The target is 6-carboxytetrahydropterin synthase from the TACK group.

Target sequence: MIRLKVGIKGITFDAAHYTLDGGKCESLHGHTFELEVIVERKIEETTGMVMDFRELKKAIKEVISEYDHKFIIPSRHLIDIELKGPFKTELKPIPYPHATTEYIALSILNELRRKIEGKIQLRLYEGRDSFAEVSSDEQ

Starting minibinder sequence: SIREEVKGNIAKTEKGRYYLAALYRTPSGRLIMELAILDTKDEDEVDRAAEELLDALEERVKRLEQ

A model of the two together, with the target as the first chain:
């Protein structure tokens, strides 16, 4: 059985994220994040493809739409936030202890695994030079 | 004063969107915040929004400490 890889890059979203661990740490960063996704699985015998690129792109965009234009925070911090100010603002809580680029990437990966079969490798860029990379095991 | 203990942050993304936060840490260690997102090129609008956010947070903190 032949297993091959397909990938999409260059999909972006804008968000801010927090690290709130006390001390003198910087707490707010805003970035245009860029995503690369690679899927590995058996070729579909009827089409000769790993998967349709349009389906892959659609799945990625559905997931990242929940991160775009959001303040990304760990779910455990929701009790500390009350949004009654003069502006409407949307949060994206993630079920991890920190809203670092690494955990944001992991959160996205785990949501993609619910939509896409196969081994998934994901790289999330924070600006030009920095990225976090996460991978799923085979299902 | 409460206003001196309220911290404001402004973050601008590579595409130019502004994310604003005002933060206050209570004596017990609880963090109280107000947040805003602005998609504008007008820096005066950003400055005014930041002041409104700080004012809103300060007023909320005063009520909690009564």

Every structure and outcome here is a computer prediction, untested by experiment.

Does the swap Thr13Lys make the starting design a better binder?

Result: No, it is predicted to be a worse one, so the starting design remains the current lead. Thr13, in the binder's first strand, hydrogen-bonds to target Asp14 and fits against Gly30 and His31. Lysine makes a salt bridge with Asp14 but gives up that fit, and binder Ala11 loses target Leu28 and His29. A compact polar side chain seems to suit this spot better than a long charged one.

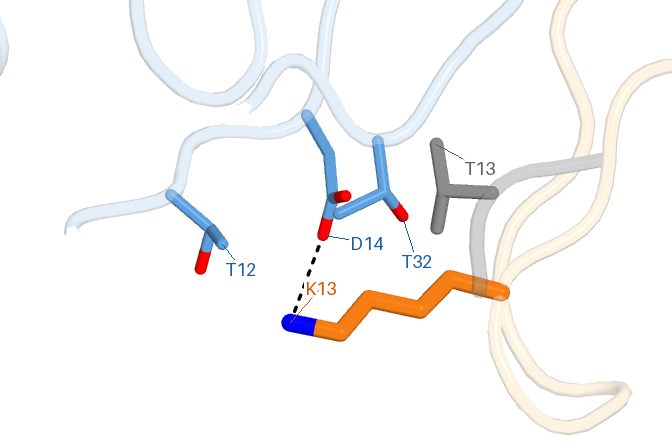
Thr13Lys near target Thr12, Asp14 and Thr32, with the old side chain overlaid in gray, the new one in orange and target residues in blue. These views use one predicted model apiece and draw its polar contacts as dashes; the discussion ignores those that don't recur across predictions.

What is the expected binding outcome of Arg30Glu, Glu34Asp and Leu35Ser, all in the third strand?

Result: Probably diminished binding. Leu35 rests on target Phe71 and Leu83; serine keeps Phe71 and hydrogen-bonds to Thr89, but loses Leu83. Glu30 puts a negative charge beside target Asp80. Repulsion and lost hydrophobic packing may together outweigh Asp34's new contacts with target Lys84 and Gly85.

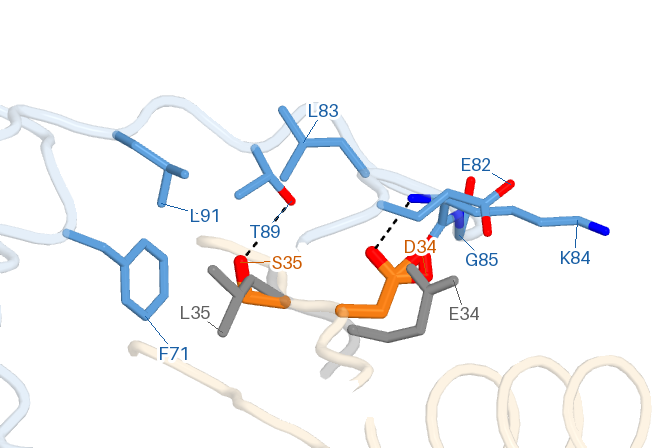
Leu35Ser and Glu34Asp with target Phe71, Leu83, Lys84, Gly85 and Thr89.

What is the net effect of giving the current lead Ala21Val, Arg25Tyr and Leu35Val?

Result: A predicted net loss in binding. In the second strand, Val21 leans on target Leu28, which alanine only grazed, and Tyr25 gains a hydrogen bond to target Glu26. Val35 keeps leucine's partners and adds target Thr89. Although binder Glu14 loses its hydrogen bond to target His31, the contacts offer no clear explanation.

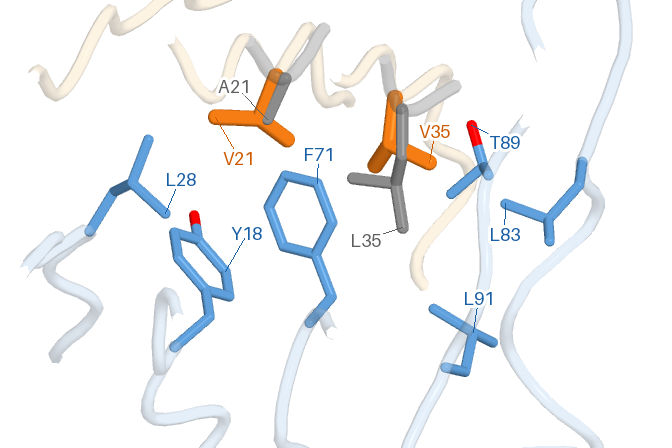
Leu35Val and Ala21Val with target Leu28, Phe71, Leu83 and Thr89.

How would you categorise Ala11Leu, Tyr19Val and Leu35Val: affinity-enhancing, affinity-reducing or affinity-neutral?

Result: Strongly affinity-reducing in the prediction, with no reliable binding arrangement. Ala11 sits against target Leu28 and His29, where leucine may be too bulky. Tyr19, in the second strand, covers target Ala15, Ala16 and Phe71, a surface valine may be too short to span. Leu35 is shortened too, so no single swap can be blamed.

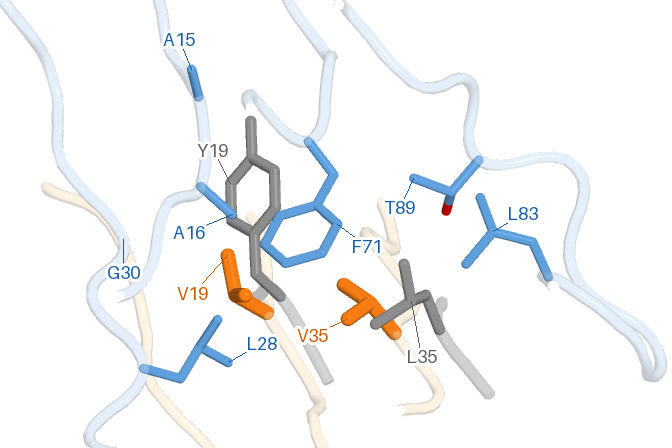
Leu35Val and Tyr19Val with target Ala15, Ala16, Phe71 and Leu83.

Imagine a candidate that differs from the current lead by Met33Tyr, Ala36Phe and Leu53Gln. How would its affinity compare?

Result: Much lower predicted affinity, and the model cannot place it with confidence. In the lead, Met33 touches target Tyr18 and Ile81, while Ala36 and the helix residue Leu53 meet target Phe87. Adding bulky rings and a polar amide could both crowd these contacts and make them less hydrophobic.

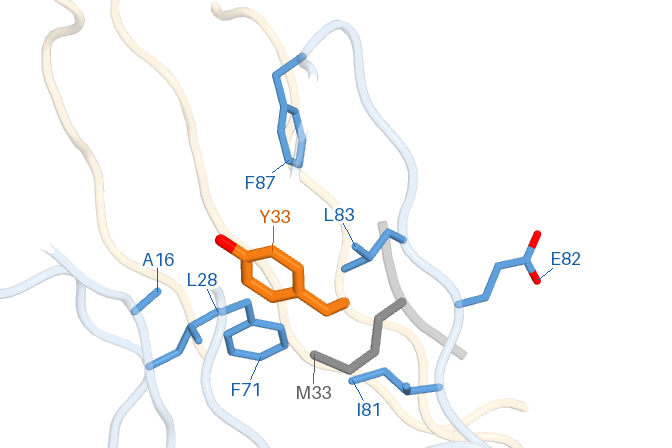
Met33Tyr with target Ile81, Glu82, Leu83 and Phe87.

Briefly, what do Lys15Ala, Leu20Pro and Arg60Gln do to binding?

Result: They are expected to impair it, and the placement becomes uncertain. Lys15, in the loop between the first two strands, hydrogen-bonds to target Thr12 and Thr32, and Arg60 in the helix touches target Glu82. Leu20 hardly meets the target, but proline lacks a backbone NH and could disrupt the second strand.

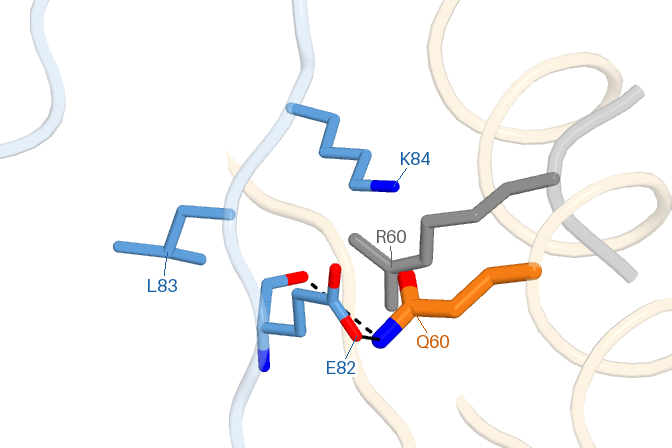
Arg60Gln with target Glu82, Leu83 and Lys84.

Do Tyr19Phe, Leu23Phe and Glu34Ala make a better binder?

Result: Yes, the prediction improves, and this candidate becomes the current lead. Phe19 gives up tyrosine's hydrogen bond to the backbone of target Asp14 but still covers Ala15, Ala16 and Phe71. Phe23, further along the strand, lies against target Tyr18 and Glu26, whereas leucine only brushed Tyr18. Position 34 stays marginal. Broader ring packing is a plausible reason, though the swaps are not tested separately here.

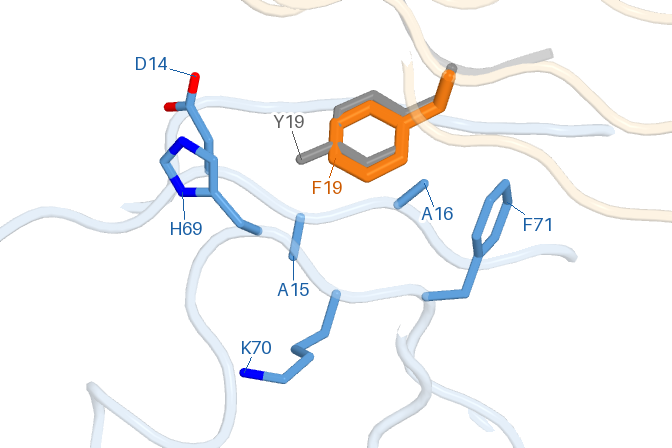
Tyr19Phe with target Asp14, Ala15, Ala16 and Phe71.

What is the expected binding outcome of Asn9Gln, Arg17Ile and Arg60Tyr?

Result: Probably improved binding, and all three carry forward. Gln9, in the first strand, keeps asparagine's contact with target Leu28 and, being longer, hydrogen-bonds to the backbone of Glu26 and Leu28. Ile17, in the second strand, exchanges a hydrogen bond to target His69 for packing against both Asp14 and His69. Tyr60 replaces a salt bridge to target Glu82 with a hydrogen bond and also touches Lys84. Any of these could contribute.

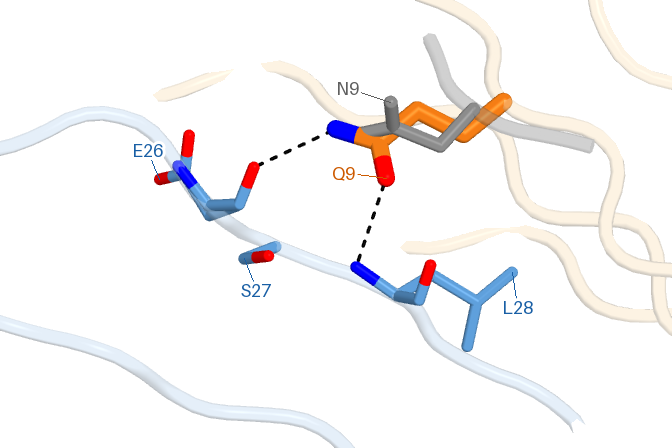
Asn9Gln with target Glu26, Ser27 and Leu28.

What is the net effect of altering the current lead with Met33Pro, Tyr60Arg and Leu64Ile?

Result: A predicted net gain, giving a new lead. Met33 touched target Tyr18 and Ile81 and paired its backbone with Glu82 and Lys84. Proline settles against Asp80 and Ile81 and keeps only the Glu82 pairing; its rigid ring may hold the strand in a useful shape. Arg60 restores the salt bridge to target Glu82, while position 64 makes no lasting contact before or after. The credit belongs to the set.

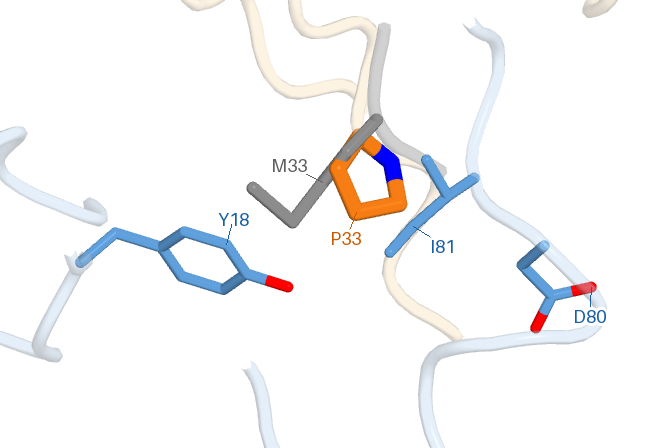
Met33Pro, with the old binder overlaid, beside target Tyr18, Asp80 and Ile81.

Would you class Glu14Asp, Ala21Gly and Leu35Trp as affinity-enhancing, affinity-reducing or affinity-neutral?

Result: Affinity-reducing, by prediction. Leu35 now nestles among target Tyr18, Phe71 and Ile81. Tryptophan meets Phe71 and Leu91 instead, and the binder shifts, suggesting that the ring is too large for leucine's place. Gly21 all but loses target Leu28, and the shorter Asp14 in the binder's loop keeps only a backbone hydrogen bond to target Thr32.

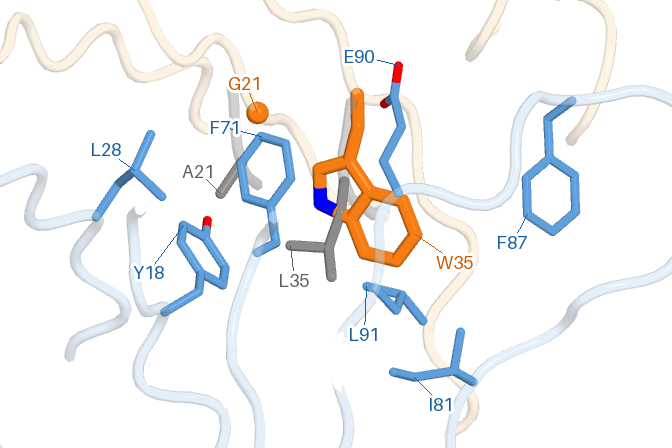
Leu35Trp and Ala21Gly with target Tyr18, Leu28, Phe71, Ile81 and Leu91.

Imagine the current lead with Lys15Glu, Leu20Glu and Arg60Glu. How would its affinity compare?

Result: Far lower predicted affinity, with no dependable model of the complex. Lys15 lies against target Asp14, and Arg60 pairs with target Glu82, so both charge reversals would put acid beside acid. Repulsion is a likely contributor, and a charge in place of Leu20 might also unsettle the binder's fold.

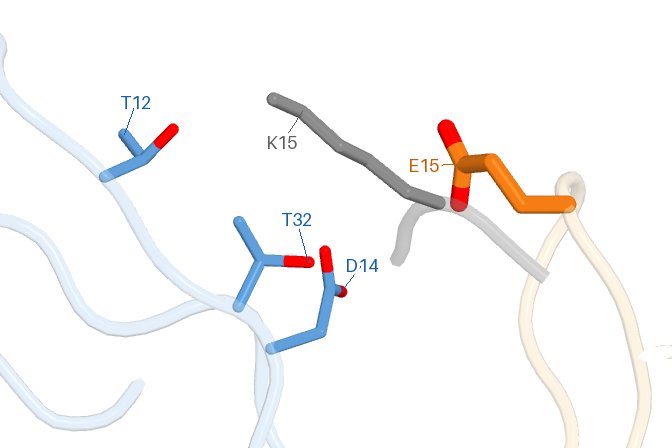
Lys15Glu, laid onto the earlier pose, with target Thr12, Asp14 and Thr32.

In brief, how do Pro33Glu, Ala56Val and Arg60Tyr affect binding?

Result: They are predicted to impair it. Glu33 hydrogen-bonds to target Tyr18 and regains backbone pairing with Lys84, but leaves Asp80. In the helix, valine at 56 meets target Pro86 rather than Lys84, and Tyr60 again trades the Glu82 salt bridge for a hydrogen bond. Binder Ala21 and Arg30 also lose packing. Tyr60 has already appeared in an improved candidate, so it cannot simply be called harmful.

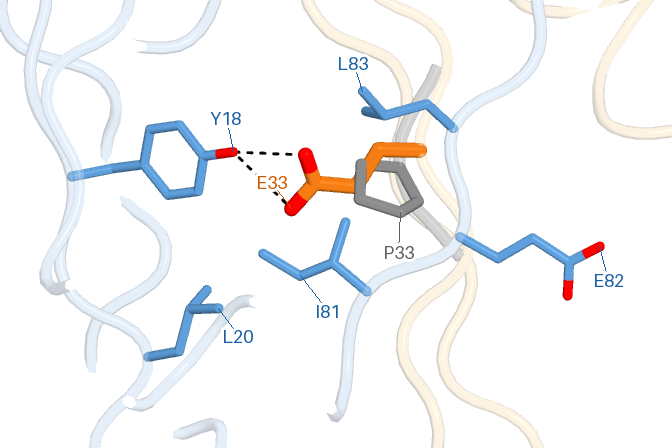
Pro33Glu, with the old binder overlaid, beside target Tyr18, Ile81 and Glu82.

Does Ile32Pro make a better binder?

Result: No, a far worse one is predicted. Ile32 lies against target Asp80, whereas proline moves to His77 and Ile81. Binder Arg30 loses its salt bridge to Asp80, and Leu31 loses target Glu26. A second proline directly before Pro33 probably distorts this part of the third strand and pulls its neighbours away.

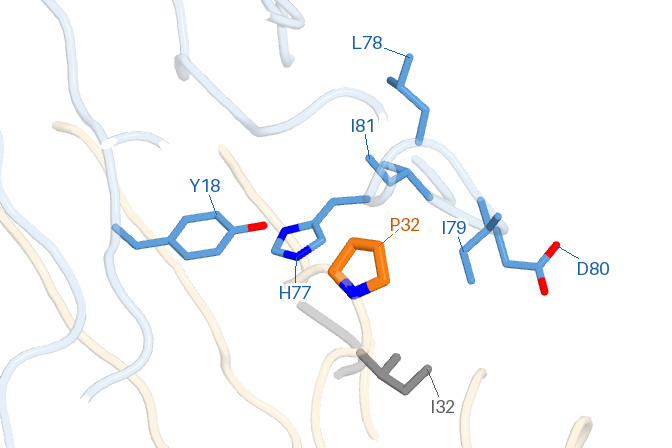
Ile32Pro with target His77, Asp80 and Ile81.

What is the expected binding outcome of Phe19Tyr?

Result: Probably greatly diminished binding, with no trustworthy placement. The swap adds only a hydroxyl to the ring covering target Ala15, Ala16 and Phe71. The starting design accommodated tyrosine here, so the cost seems to depend on context: the current lead may leave no room or suitable partner for that hydroxyl.

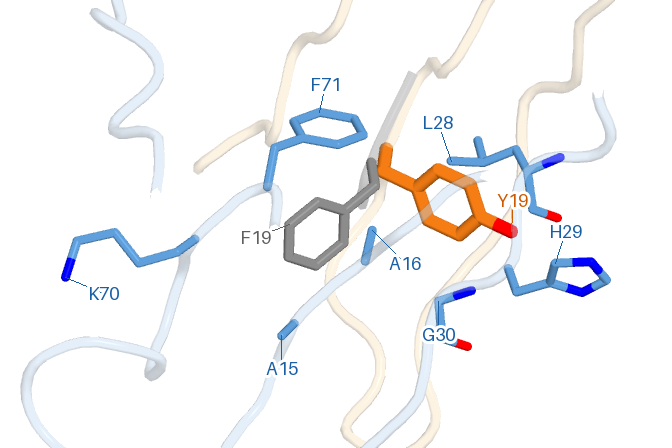
Phe19Tyr, laid onto the earlier pose, with target Ala15, Ala16 and Phe71.

What is the net effect of giving the current lead Lys15Arg, Phe19Leu and Arg25Phe?

Result: A large predicted net loss, and the binder's position is unresolved. Leucine is hydrophobic but lacks the flat ring that Phe19 presents to target Ala15, Ala16 and Phe71. Phe25 cannot reproduce arginine's salt bridge to target Glu26, and Arg15 keeps the loop's charge while adding bulk. Their separate effects are unknown.

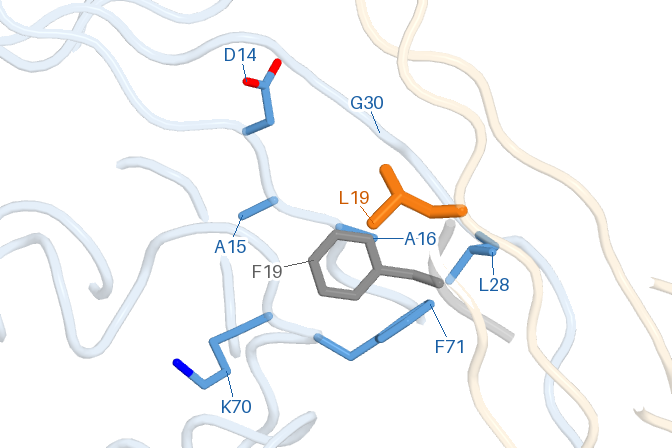
Phe19Leu with target Asp14, Ala15, Ala16 and Phe71.

Which category fits Ile10Tyr, Leu35Ser and Ala36Met: affinity-enhancing, affinity-reducing or affinity-neutral?

Result: Affinity-reducing, according to the model. Ser35 keeps target Phe71 and hydrogen-bonds to Glu90, but loses Tyr18 and Ile81, and the binder shifts. The larger Tyr10 and Met36 only skim the target, like the residues they replace. As before, a small polar group seems a poor substitute for leucine's hydrophobic bulk.

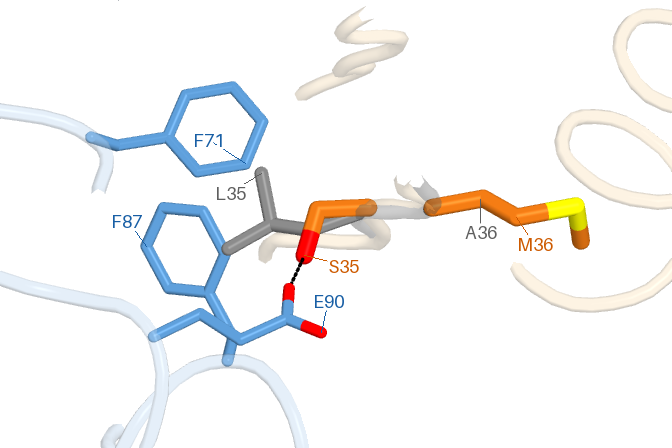
Leu35Ser and Ala36Met, with the old binder overlaid, beside target Phe71, Phe87 and Glu90.

Imagine a candidate carrying Ile32Leu, Pro33Met and Glu52Ala. How would its affinity compare with the current lead's?

Result: Lower predicted affinity. Leu32 scarcely reaches target Asp80, which isoleucine rested on. Met33 regains target Tyr18 but loses Asp80 and the backbone bond to Glu82, while binder Leu35 loses Tyr18. Ala52 in the helix gains target Phe87, apparently too little to offset a looser third strand.

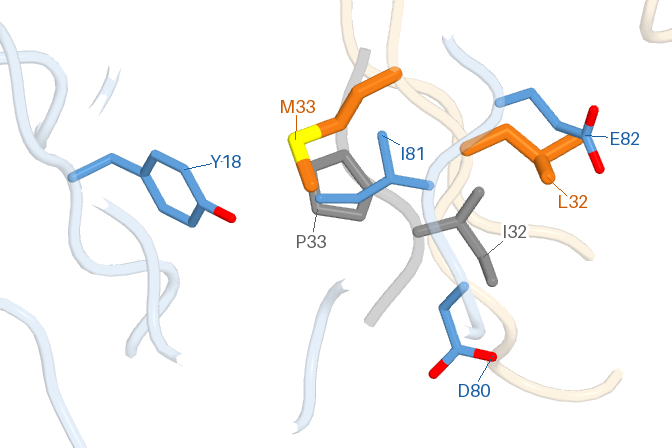
Pro33Met and Ile32Leu with target Tyr18, Asp80, Ile81 and Glu82.

Briefly, what do Phe19Tyr, Phe23Tyr and Glu45Gln mean for binding?

Result: They are expected to impair it severely, leaving no convincing complex. Hydroxyls are added both to the ring on target Phe71 and to the ring on target Tyr18 and Glu26; Glu45 in the helix has no regular target partner. Phe19Tyr alone already gives a large predicted loss, so this says little about the other swaps.

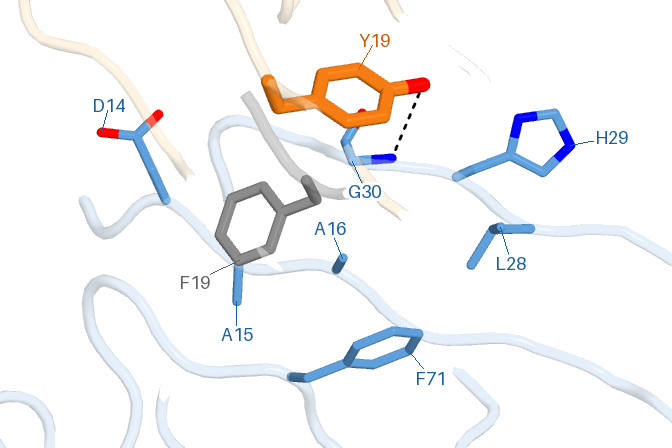
Phe19Tyr with target Asp14, Ala15, Ala16 and Phe71.

Does Lys15Gly make a better binder?

Result: Yes, it is predicted to, and the swap is kept. Glycine retains the backbone hydrogen bond to target Thr32 but gives up lysine's bond to Thr12 and its packing on Asp14 and Thr32. Binder Glu14 also loses packing on Thr32, so the contacts do not explain the gain. Glycine may let the loop turn with less strain. Alanine, glutamate and arginine here appeared only alongside other swaps, so they offer no clean comparison.

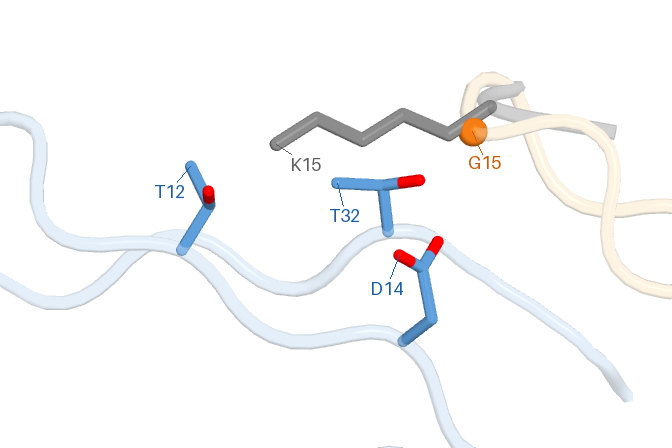
Lys15Gly with target Thr12, Asp14 and Thr32.

This candidate is the best overall, with a confidently modelled interface and far better predicted binding than the start. It carries Asn9Gln, Lys15Gly, Arg17Ile, Tyr19Phe, Leu23Phe, Met33Pro, Glu34Ala and Leu64Ile, with position 60 back at arginine.

Final sequence: SIREEVKGQIAKTEGGIYFLAAFYRTPSGRLIPALAILDTKDEDEVDRAAEELLDALEERVKRIEQ

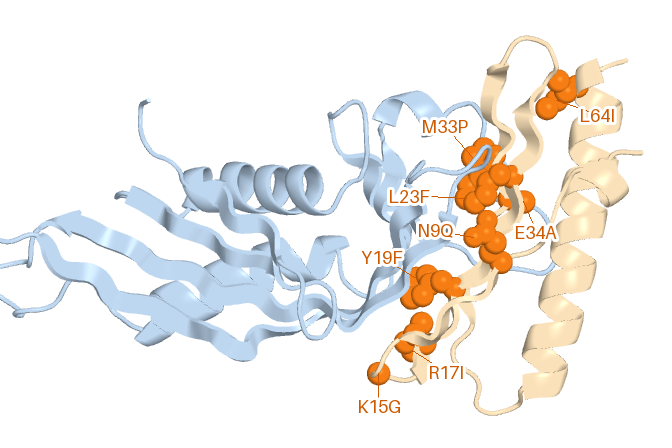
The whole final complex, with the target in pale blue, the binder in pale orange and side chains that differ from the start as orange spheres.

For this target, the predictions favor a binder whose strands present well-fitted hydrophobic side chains. Binder Phe19 covers target Ala15, Ala16 and Phe71, and Leu35 sits among target Tyr18, Phe71 and Ile81. Around them, binder Phe23 meets target Tyr18, Ile17 meets His69, and Ile32 and Pro33 follow Asp80. Small alanines at binder positions 11 and 21 lie against target Leu28, while binder Ala36 and Leu53 meet target Phe87.

The favored polar groups are a compact Thr13 at target Asp14, a Gln9 long enough to reach the backbone of target Glu26 and Leu28, and a glycine-containing loop whose backbone bonds to target Thr32. Arginines at binder positions 25, 30, 60 and 63 complement the target's acidic Glu26, Asp80 and Glu82.

Single swaps argue most clearly against lysine at binder position 13, proline at 32 and, in the refined interface, tyrosine at 19. Grouped swaps suggest, less firmly, avoiding acids opposite the target's acids, a non-aromatic residue at 19, and either a smaller or a much larger residue at 35. Throughout, the predictions favor a good fit over simply adding hydrogen bonds or salt bridges.